# Editing a minibinder against a FAS1-like dehydratase domain-containing protein

The target is a bacterial FAS1-like dehydratase domain-containing protein.

Target sequence: MKVGSALTRDDFDVEAVRSAWIGTVVARTKGRYPVEYDPIRRYCHMIDDGNPLYLDPEVAREGPYAAVIAPGPLLPYFAGGGPWPRKPKSEKGAGRPGWTYGVPTPGDRGINLQVSWEYLRPVRVGDHLSSETRIVEIFIKPIKIDPQAVCIVTEACLTNQRDEAVAVCRNTVLVHRSKRQMAVVGDSDD

Starting binder: MEYELLSRGVFRDGNQITIVELMTFKNGRKLLAEMYISDEVDPDKVRVEASPDGNKVTVRIEF

Folding the sequences together gives this model.
């Protein structure tokens, strides 16, 4: 039975993992509901964002987008990223094994090293969002904690009901071994 | 200054640290960022960069 700490140098072949995983789609979501005004209003109130393009339908209708638009941070929610229905526990942040989507790595300690969002097209109340996440890169990145740490880069593309890209998110997770995992394998000779 | 930090929370959950930051930018946009890091990483190494229009936002950890 393999536990993430059981891998050795000989058991981890980054080129084989790259060949098996780069380009694969590892997640798809579809929003259960269209983009709606009330979640936008509540989000803005929560963070004290008074922008009338988010909050006032009359102002928004006369504004550059002709509708209330969703702020960027809400797009994953509208694309199906909320807490319901329940998700496998592995879909939470970098400290959770599922952020790797099952990509084999020597360690199981994750760092959410970088998240980049690019917003390409306004999202309006009434739009219906979906997302598709793909592995786009895997490489060894030596760090002080673990000379065999592995970076996994994903790209999530969010699209509207017309198949137009509205946002792209690149996420880089660095996965490293714990001190215990390194001691078991014997890779730390310092 | 590319952003102003309005609030920051740092929370420990087992071997993971969660950082939540609320930031505002000169163009009036706000960002609520949530980051999960190993308890072996210094949370003060977190950086935020954004384009002036807020259409490209990067949150990263510098080692």
């Amino acid at each position: 039975m393999k536990v993430g700490s059981a891998l050795t140098r000989d058991d981890f072949d980054v080129e084989a993992v790259r060949s098996a995983w780069i380009g694969t789609v590892v997640a798809r979501t579809k929003g259960r509901y269209p983009v709606e005004y009330d979640p936008i209003r509540r989000y803005c109130h929560m963070i004290d964002d008074g922008n009338p393009l988010y909050l006032d339908p009359e102002v928004a209708r006369e504004g550059p987008y002709a509708a209330v638009i969703a702020p960027g941070p809400l797009l994953p929610y509208f694309a199906g990223g909320g807490p319901w229905p329940r998700k496998p526990k592995s879909e939470k942040g970098a400290g959770r094994p599922g952020w790797t989507y099952g990509v084999p790595t020597p360690g199981d300690r994750g760092i959410n090293l970088q998240v980049s969002w690019e917003y390409l097209r306004p999202v309006r109340v009434g739009d219906h969002l979906s997302s598709e996440t793909r592995i786009v890169e895997i490489f060894i990145k030596p760090i002080k904690i673990d000379p065999q740490a592995v970076c996994i880069v994903t790209e999530a593309c969010l699209t509207n009901q017309r198949d137009e890209a509205v946002a792209v998110c690149r996420n880089t997770v660095l996965v490293h071994r714990s001190k215990r995992q390194m001691a078991v394998v014997g890779d730390s000779d310092d | 200054m590319e952003y102003e930090l309005l609030s920051r929370g740092v929370f420990r959950d087992g071997n993971q640290i969660t950082i939540v930051e609320l930031m505002t930018f000169k163009n009036g946009r706000k960002l609520l960022a949530e980051m999960y890091i190993s308890d072996e990483v210094d949370p003060d190494k977190v950086r935020v960069e954004a384009s002036p229009d807020g259409n490209k936002v990067t949150v990263r950890i510098e080692f």

All structures and outcomes here come from computational prediction, and none has been measured.

## Y36T

Binder Y36, in strand 3, rests against target R96 and W99 and forms a backbone hydrogen bond with target N112. The predicted verdict on Y36T is neutral for binding, so the starting design remains the baseline.

Threonine only grazes target N112, while binder L32 gains a hydrogen bond to target Y43. The aromatic ring appears dispensable.

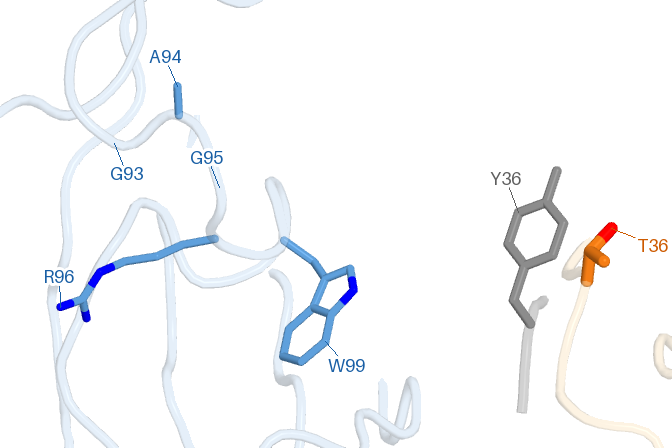
Y36T, with the old side chain in gray, the new one in orange, and target residues including R96 and W99 in blue. Throughout, dashed lines are the polar contacts of just the one model drawn; the description keeps to bonds found in a majority of the models.

## E40A

Binder E40 lies in a loop against target I145. With E40A, the modelled binder performs like the baseline, and the edit is set aside.

Alanine hardly reaches target I145, suggesting that this contact contributes little.

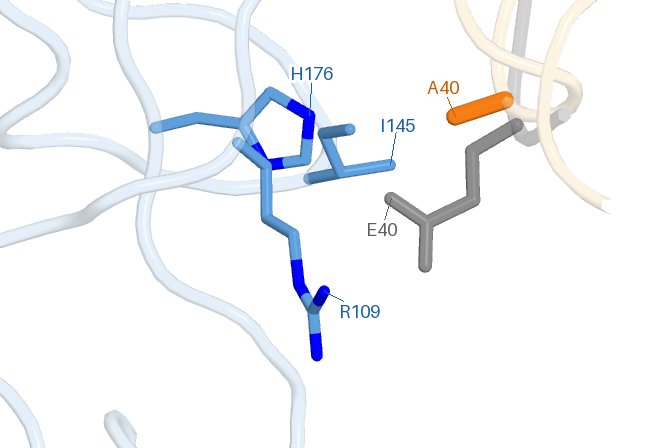
E40A beside target R109, I145 and H176.

## I37L

Binder I37, in strand 3, leans on target I111. The I37L variant keeps about the predicted binding strength of the baseline and is not adopted.

Leucine gives up that contact and brushes target N112, while binder E40 gains a hydrogen bond to target H176. These changes may be minor, or may cancel.

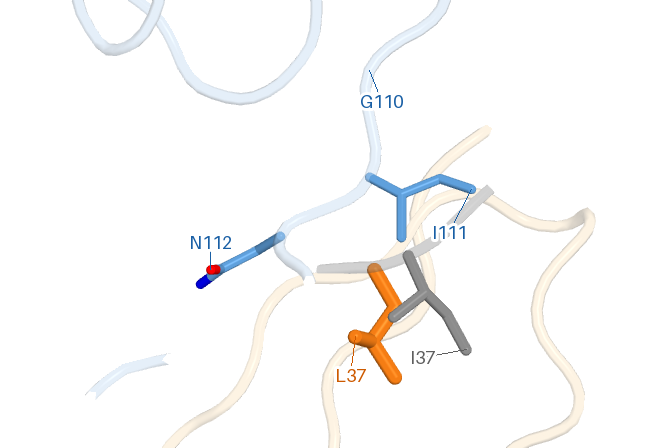
I37L with target G110, I111 and N112.

## L32F

Binder L32, in strand 3, lightly contacts Y43 and M46 on a target helix. With L32F in place, predicted binding stays level, and the baseline stands.

The new ring settles against target Y43, but binder Y36 loses contact with target W99. Closer packing at one spot need not improve the whole interface.

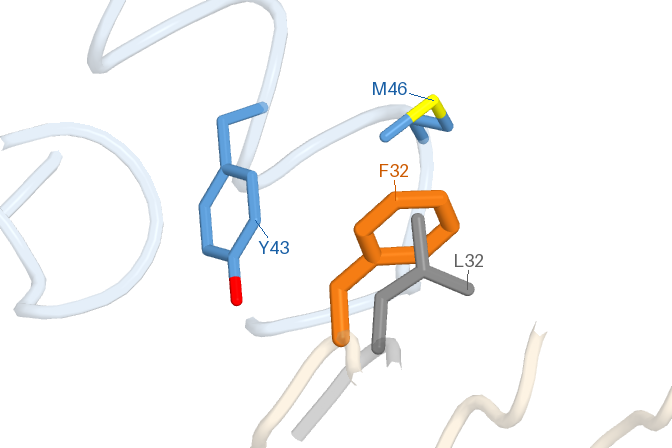
L32F next to target Y43 and M46.

## S38N

Binder S38, in strand 3, touches target I111 and shares a backbone hydrogen bond with target G110. As a result of S38N, predicted affinity is gained, and this variant becomes the baseline.

Asparagine still touches target I111 and bonds to the G110 backbone, and it adds a hydrogen bond to target H176. Its amide reaches farther than the serine hydroxyl, probably just enough to bridge these target strand positions.

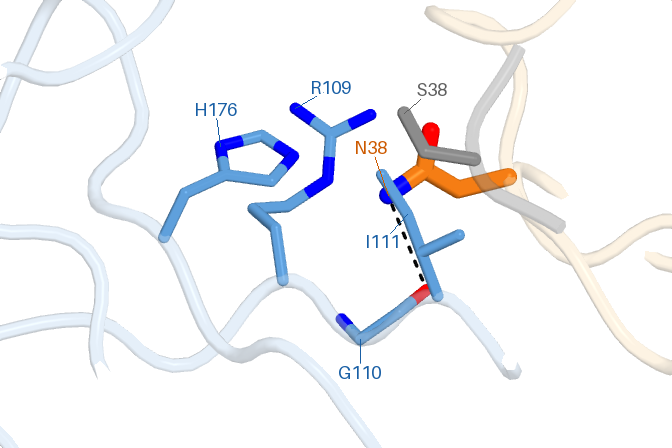
S38N among target R109, G110, I111 and H176.

## L22Y

Binder L22, in strand 2, makes hydrophobic contact with I47 on a target helix. L22Y is expected to lower affinity, so leucine stays.

Tyrosine still contacts target I47 and hydrogen-bonds to its backbone. However, binder K30 loses its own bond to that backbone, and binder L32 leaves target Y43. The larger, more polar side chain may disturb a patch that leucine fits well.

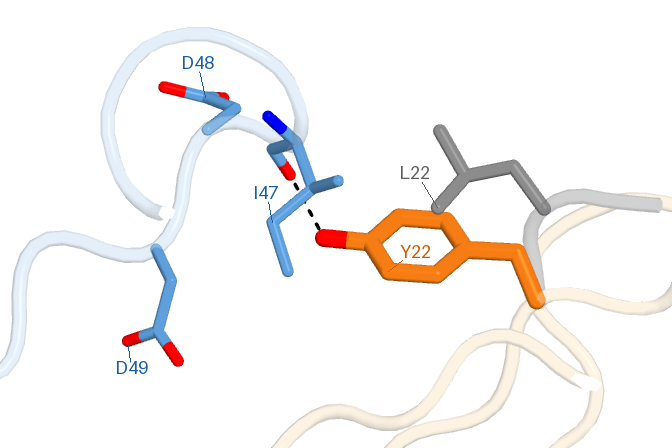
L22Y near target I47, D48 and D49.

## L22N

L22N replaces the same leucine, which lies against target I47, with a small polar amide. The predicted verdict is strongly destabilizing for binding, and the edit is dropped.

The variant cannot be placed reliably on the target, so its contacts are unknown. Together with L22Y, this suggests a need for a medium-sized hydrophobic residue, either to cover target I47 or to support the binder's fold.

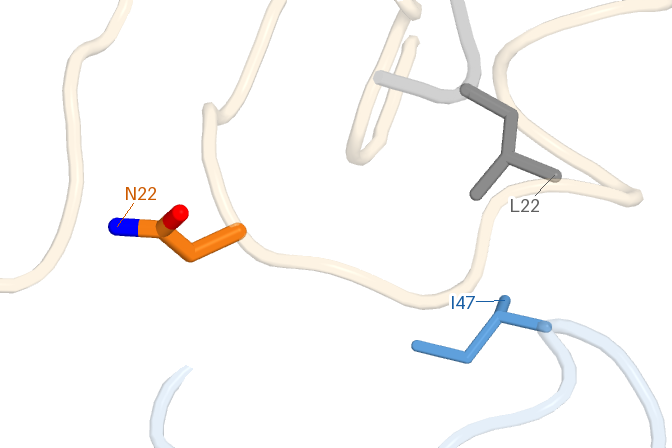
L22N near target I47, with the variant laid onto the earlier design's pose.

## N38W

Binder N38 touches target I111 and hydrogen-bonds to target G110 and H176. With N38W, the modelled binder underperforms the baseline, so asparagine is retained.

Tryptophan lies against target W99 and G110 but makes neither hydrogen bond, although binder D39 picks up a bond to target H176. A compact polar bridge seems more useful here than a broad aromatic surface.

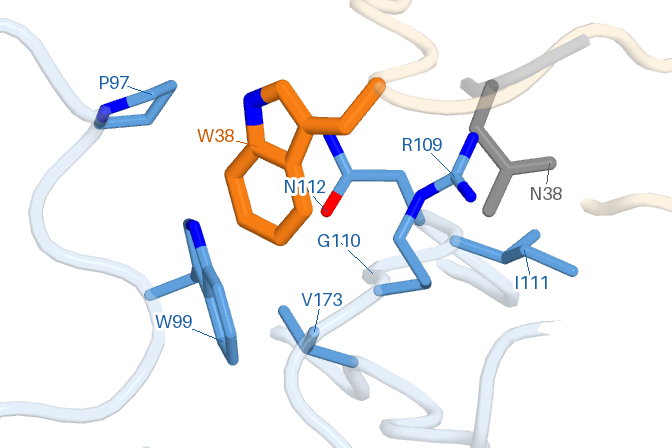
N38W amid target residues including W99, R109, G110 and I111.

## K56R

Binder K56, in strand 5, makes only glancing contact with target W117 and E118. The K56R interaction is predicted to gain strength over the baseline, and the edit is carried forward.

Arginine lies along target E118, where its broad, positive guanidinium group plausibly suits the carboxylate. Binder E40 also shifts from target I145 to S178 and the K179 backbone, so some benefit may arise there.

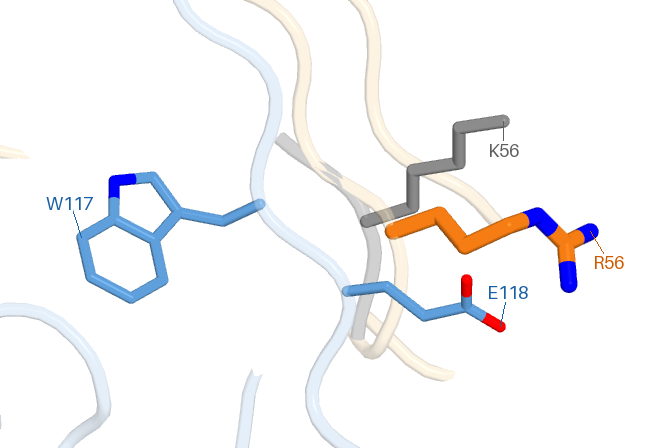
K56R alongside target W117 and E118.

## Q16R/E40Q/V59E/F63K

Binder Q16, in strand 2, hydrogen-bonds to target R96, and binder V59, in strand 5, pairs backbones with target V115. Binder E40 forms a salt bridge with target R109 and contacts H176, S178 and K179, while the binder's terminal F63 nestles against target I111, L113 and I143. With Q16R/E40Q/V59E/F63K in place, predicted binding falls, and the baseline is unchanged.

Binder R16 and K63 find no lasting partners, Q40 moves to target I145, and E59 keeps the backbone bond. Placing lysine at a hydrophobic patch is a plausible cost, but no edit can be singled out.

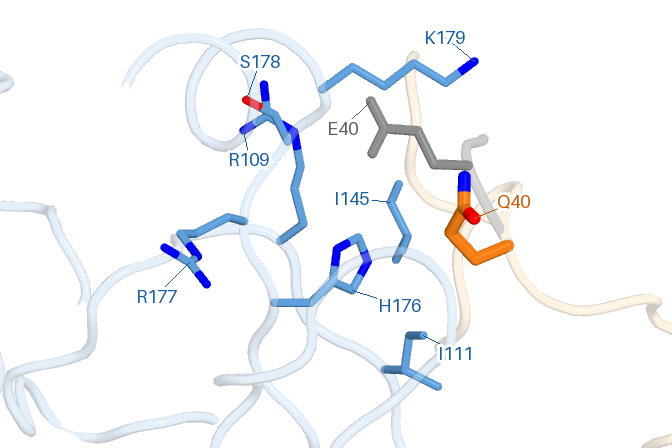
E40Q with target residues including R109, I145, S178 and K179.

## K45D

Binder K45 sits in a loop without any persistent target contact. As a result of the charge reversal K45D, predicted affinity is lost, so lysine remains.

Aspartate also makes no lasting contact. Elsewhere, binder K30 loses its hold on target I47 as other contacts come and go, but these shifts do not clearly explain the result.

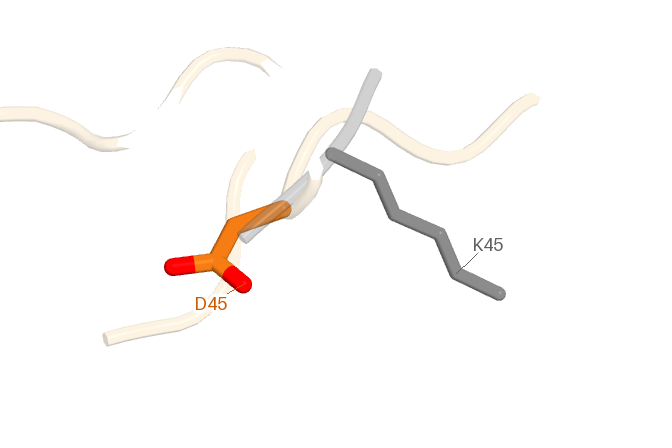
K45D, with no target residue close enough to draw.

## G54F

Binder G54, in a loop, just brushes target Y119. G54F is expected to raise affinity, and it joins the baseline.

Phenylalanine likewise only skims target Y119, so the contacts leave the gain unexplained. Replacing flexible glycine might steady the loop leading into strand 5.

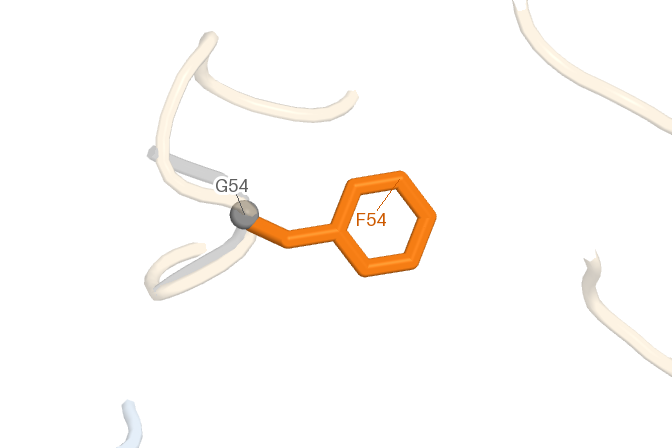
G54F, with no target residue near enough to be shown.

## N15D/M35R/Y36V/V57M

Binder loop residue N15 grazes target R109. In strand 3, binder M35 contacts target N112, Q114 and V115, and binder Y36 contacts target R96, W99 and N112. Binder V57, in strand 5, pairs backbones with target W117. The predicted verdict on N15D/M35R/Y36V/V57M is stabilizing for binding, and all four edits enter the baseline.

Binder D15 and M57 behave like their predecessors, R35 retains target N112 and V115, and V36 retains target W99 while adding a backbone hydrogen bond to N112. Binder N55 gains a bond to the target Y119 backbone. Better strand pairing may be responsible, but the credit belongs to the set.

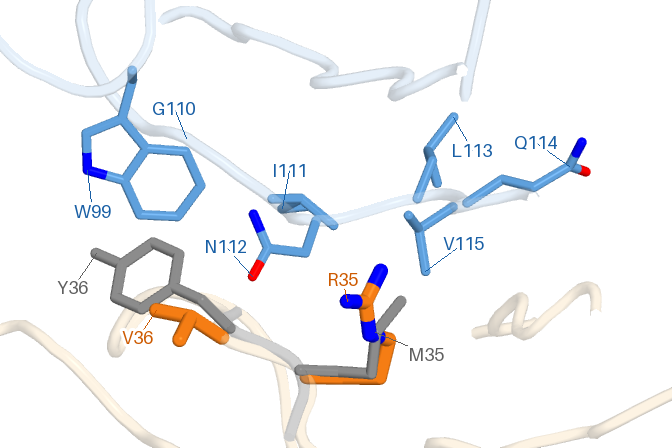
Y36V and M35R with target residues including W99, N112, Q114 and V115.

## K30R/I37F/E40S/I61W

Binder K30, in strand 3, touches target I47 and forms a salt bridge with D48. Binder I37 skims target G110 and I111, binder E40 meets target S178 and K179, and binder I61, in strand 5, lies against and pairs backbones with target L113. With K30R/I37F/E40S/I61W, the modelled binder underperforms the baseline by a wide margin, and the set is discarded.

Binder R30 keeps the salt bridge and F37 contacts target I111. Binder S40 switches to target I145, while W61 keeps its backbone bond but moves its side-chain contact to target V115. Added bulk or lost loop contacts could be responsible, though their effects cannot be separated.

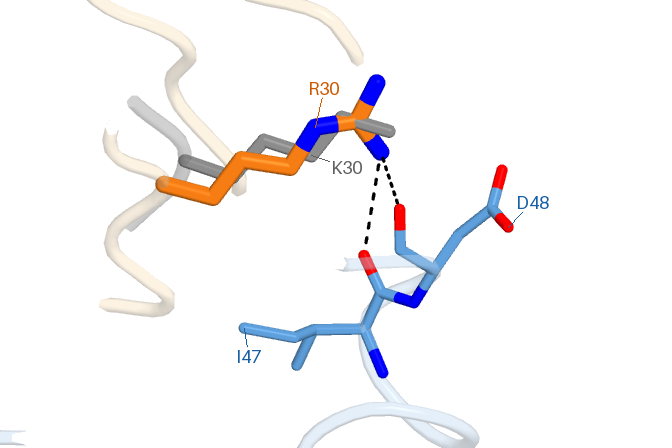
K30R beside target I47 and D48.

## E34P

Binder E34 lies within strand 3 and has no sustained contact with the target. The E34P interaction loses predicted strength against the baseline, so glutamate is kept.

Proline gains no contact, and the interface offers no explanation. Because proline lacks a backbone NH and restricts backbone angles, it probably distorts a strand that carries several interface residues.

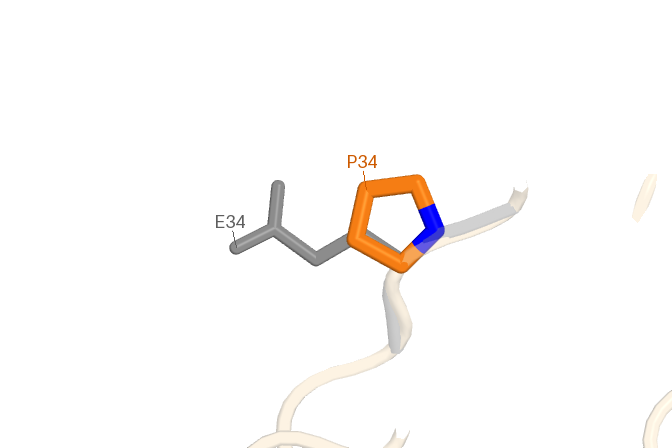
E34P, with no target residue within drawing range.

## D15T/L22V/E40Q/R60S

Binder D15 and L22 lightly touch target R109 and I47, respectively. Binder E40 holds target S178 and K179, and binder R60, in strand 5, rests on target Q114. With D15T/L22V/E40Q/R60S in place, predicted binding falls sharply, and the baseline stands.

Binder T15, V22 and S60 keep the same partners, but Q40 moves to target I145. Binder R35 loses target V115, binder N38 loses target R109, and binder N55 loses a bond to target Y119. The cost seems spread across the interface and cannot be assigned to one edit.

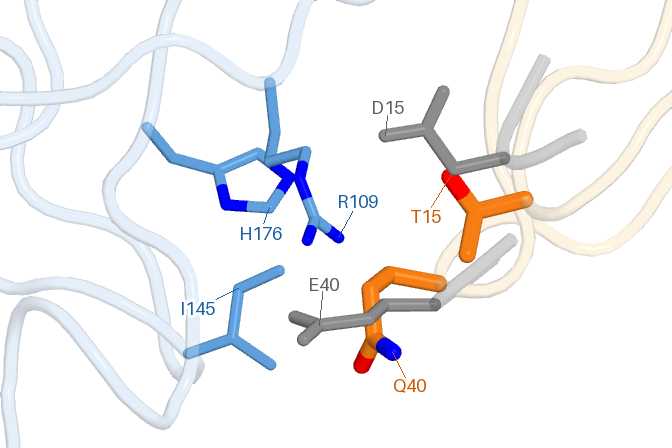
E40Q and D15T near target R109, I145 and H176, with the old binder laid onto the new pose.

## The final design

The best design carries N15D/M35R/Y36V/S38N/G54F/K56R/V57M. It is predicted to bind far better than the start, with a confidently modelled interface.

Final sequence: MEYELLSRGVFRDGDQITIVELMTFKNGRKLLAERVINDEVDPDKVRVEASPDFNRMTVRIEF

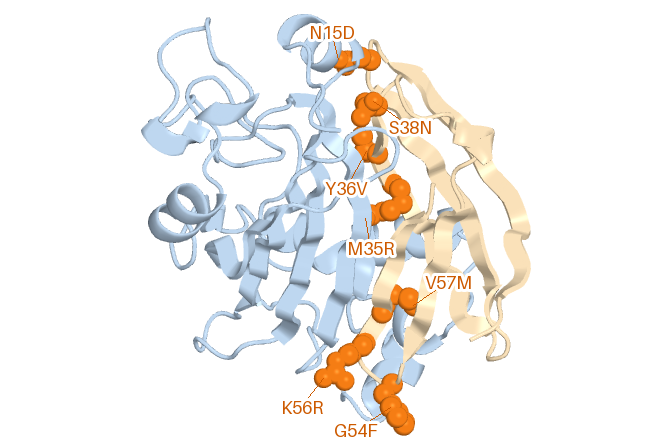
The final complex, with the target in pale blue, the binder in pale orange and side chains that differ from the start as orange spheres.

## What this target wants from a binder

The predictions favor backbone pairing along the target's G110 to Y119 strand. Binder positions 55, 57, 59 and 61 pair with target Y119, W117, V115 and L113, and position 36 pairs with target N112 without needing an aromatic ring.

Around this framework, they favor asparagine at binder 38 to bridge target G110 and H176, arginine at 56 for a salt bridge with target E118, leucine at 22 near target I47 and, for unclear reasons, phenylalanine over glycine at 54. The best model also has a positive residue at binder 30 facing target D48, glutamate at 40 beside target S178 and K179, and hydrophobic residues at 41 and 63 on target I111, although their individual value is not established.

The predictions disfavor tyrosine and especially asparagine at binder 22, tryptophan at 38, proline at 34 and aspartate at 45. The last two make no direct contact, so positions away from the interface also deserve care.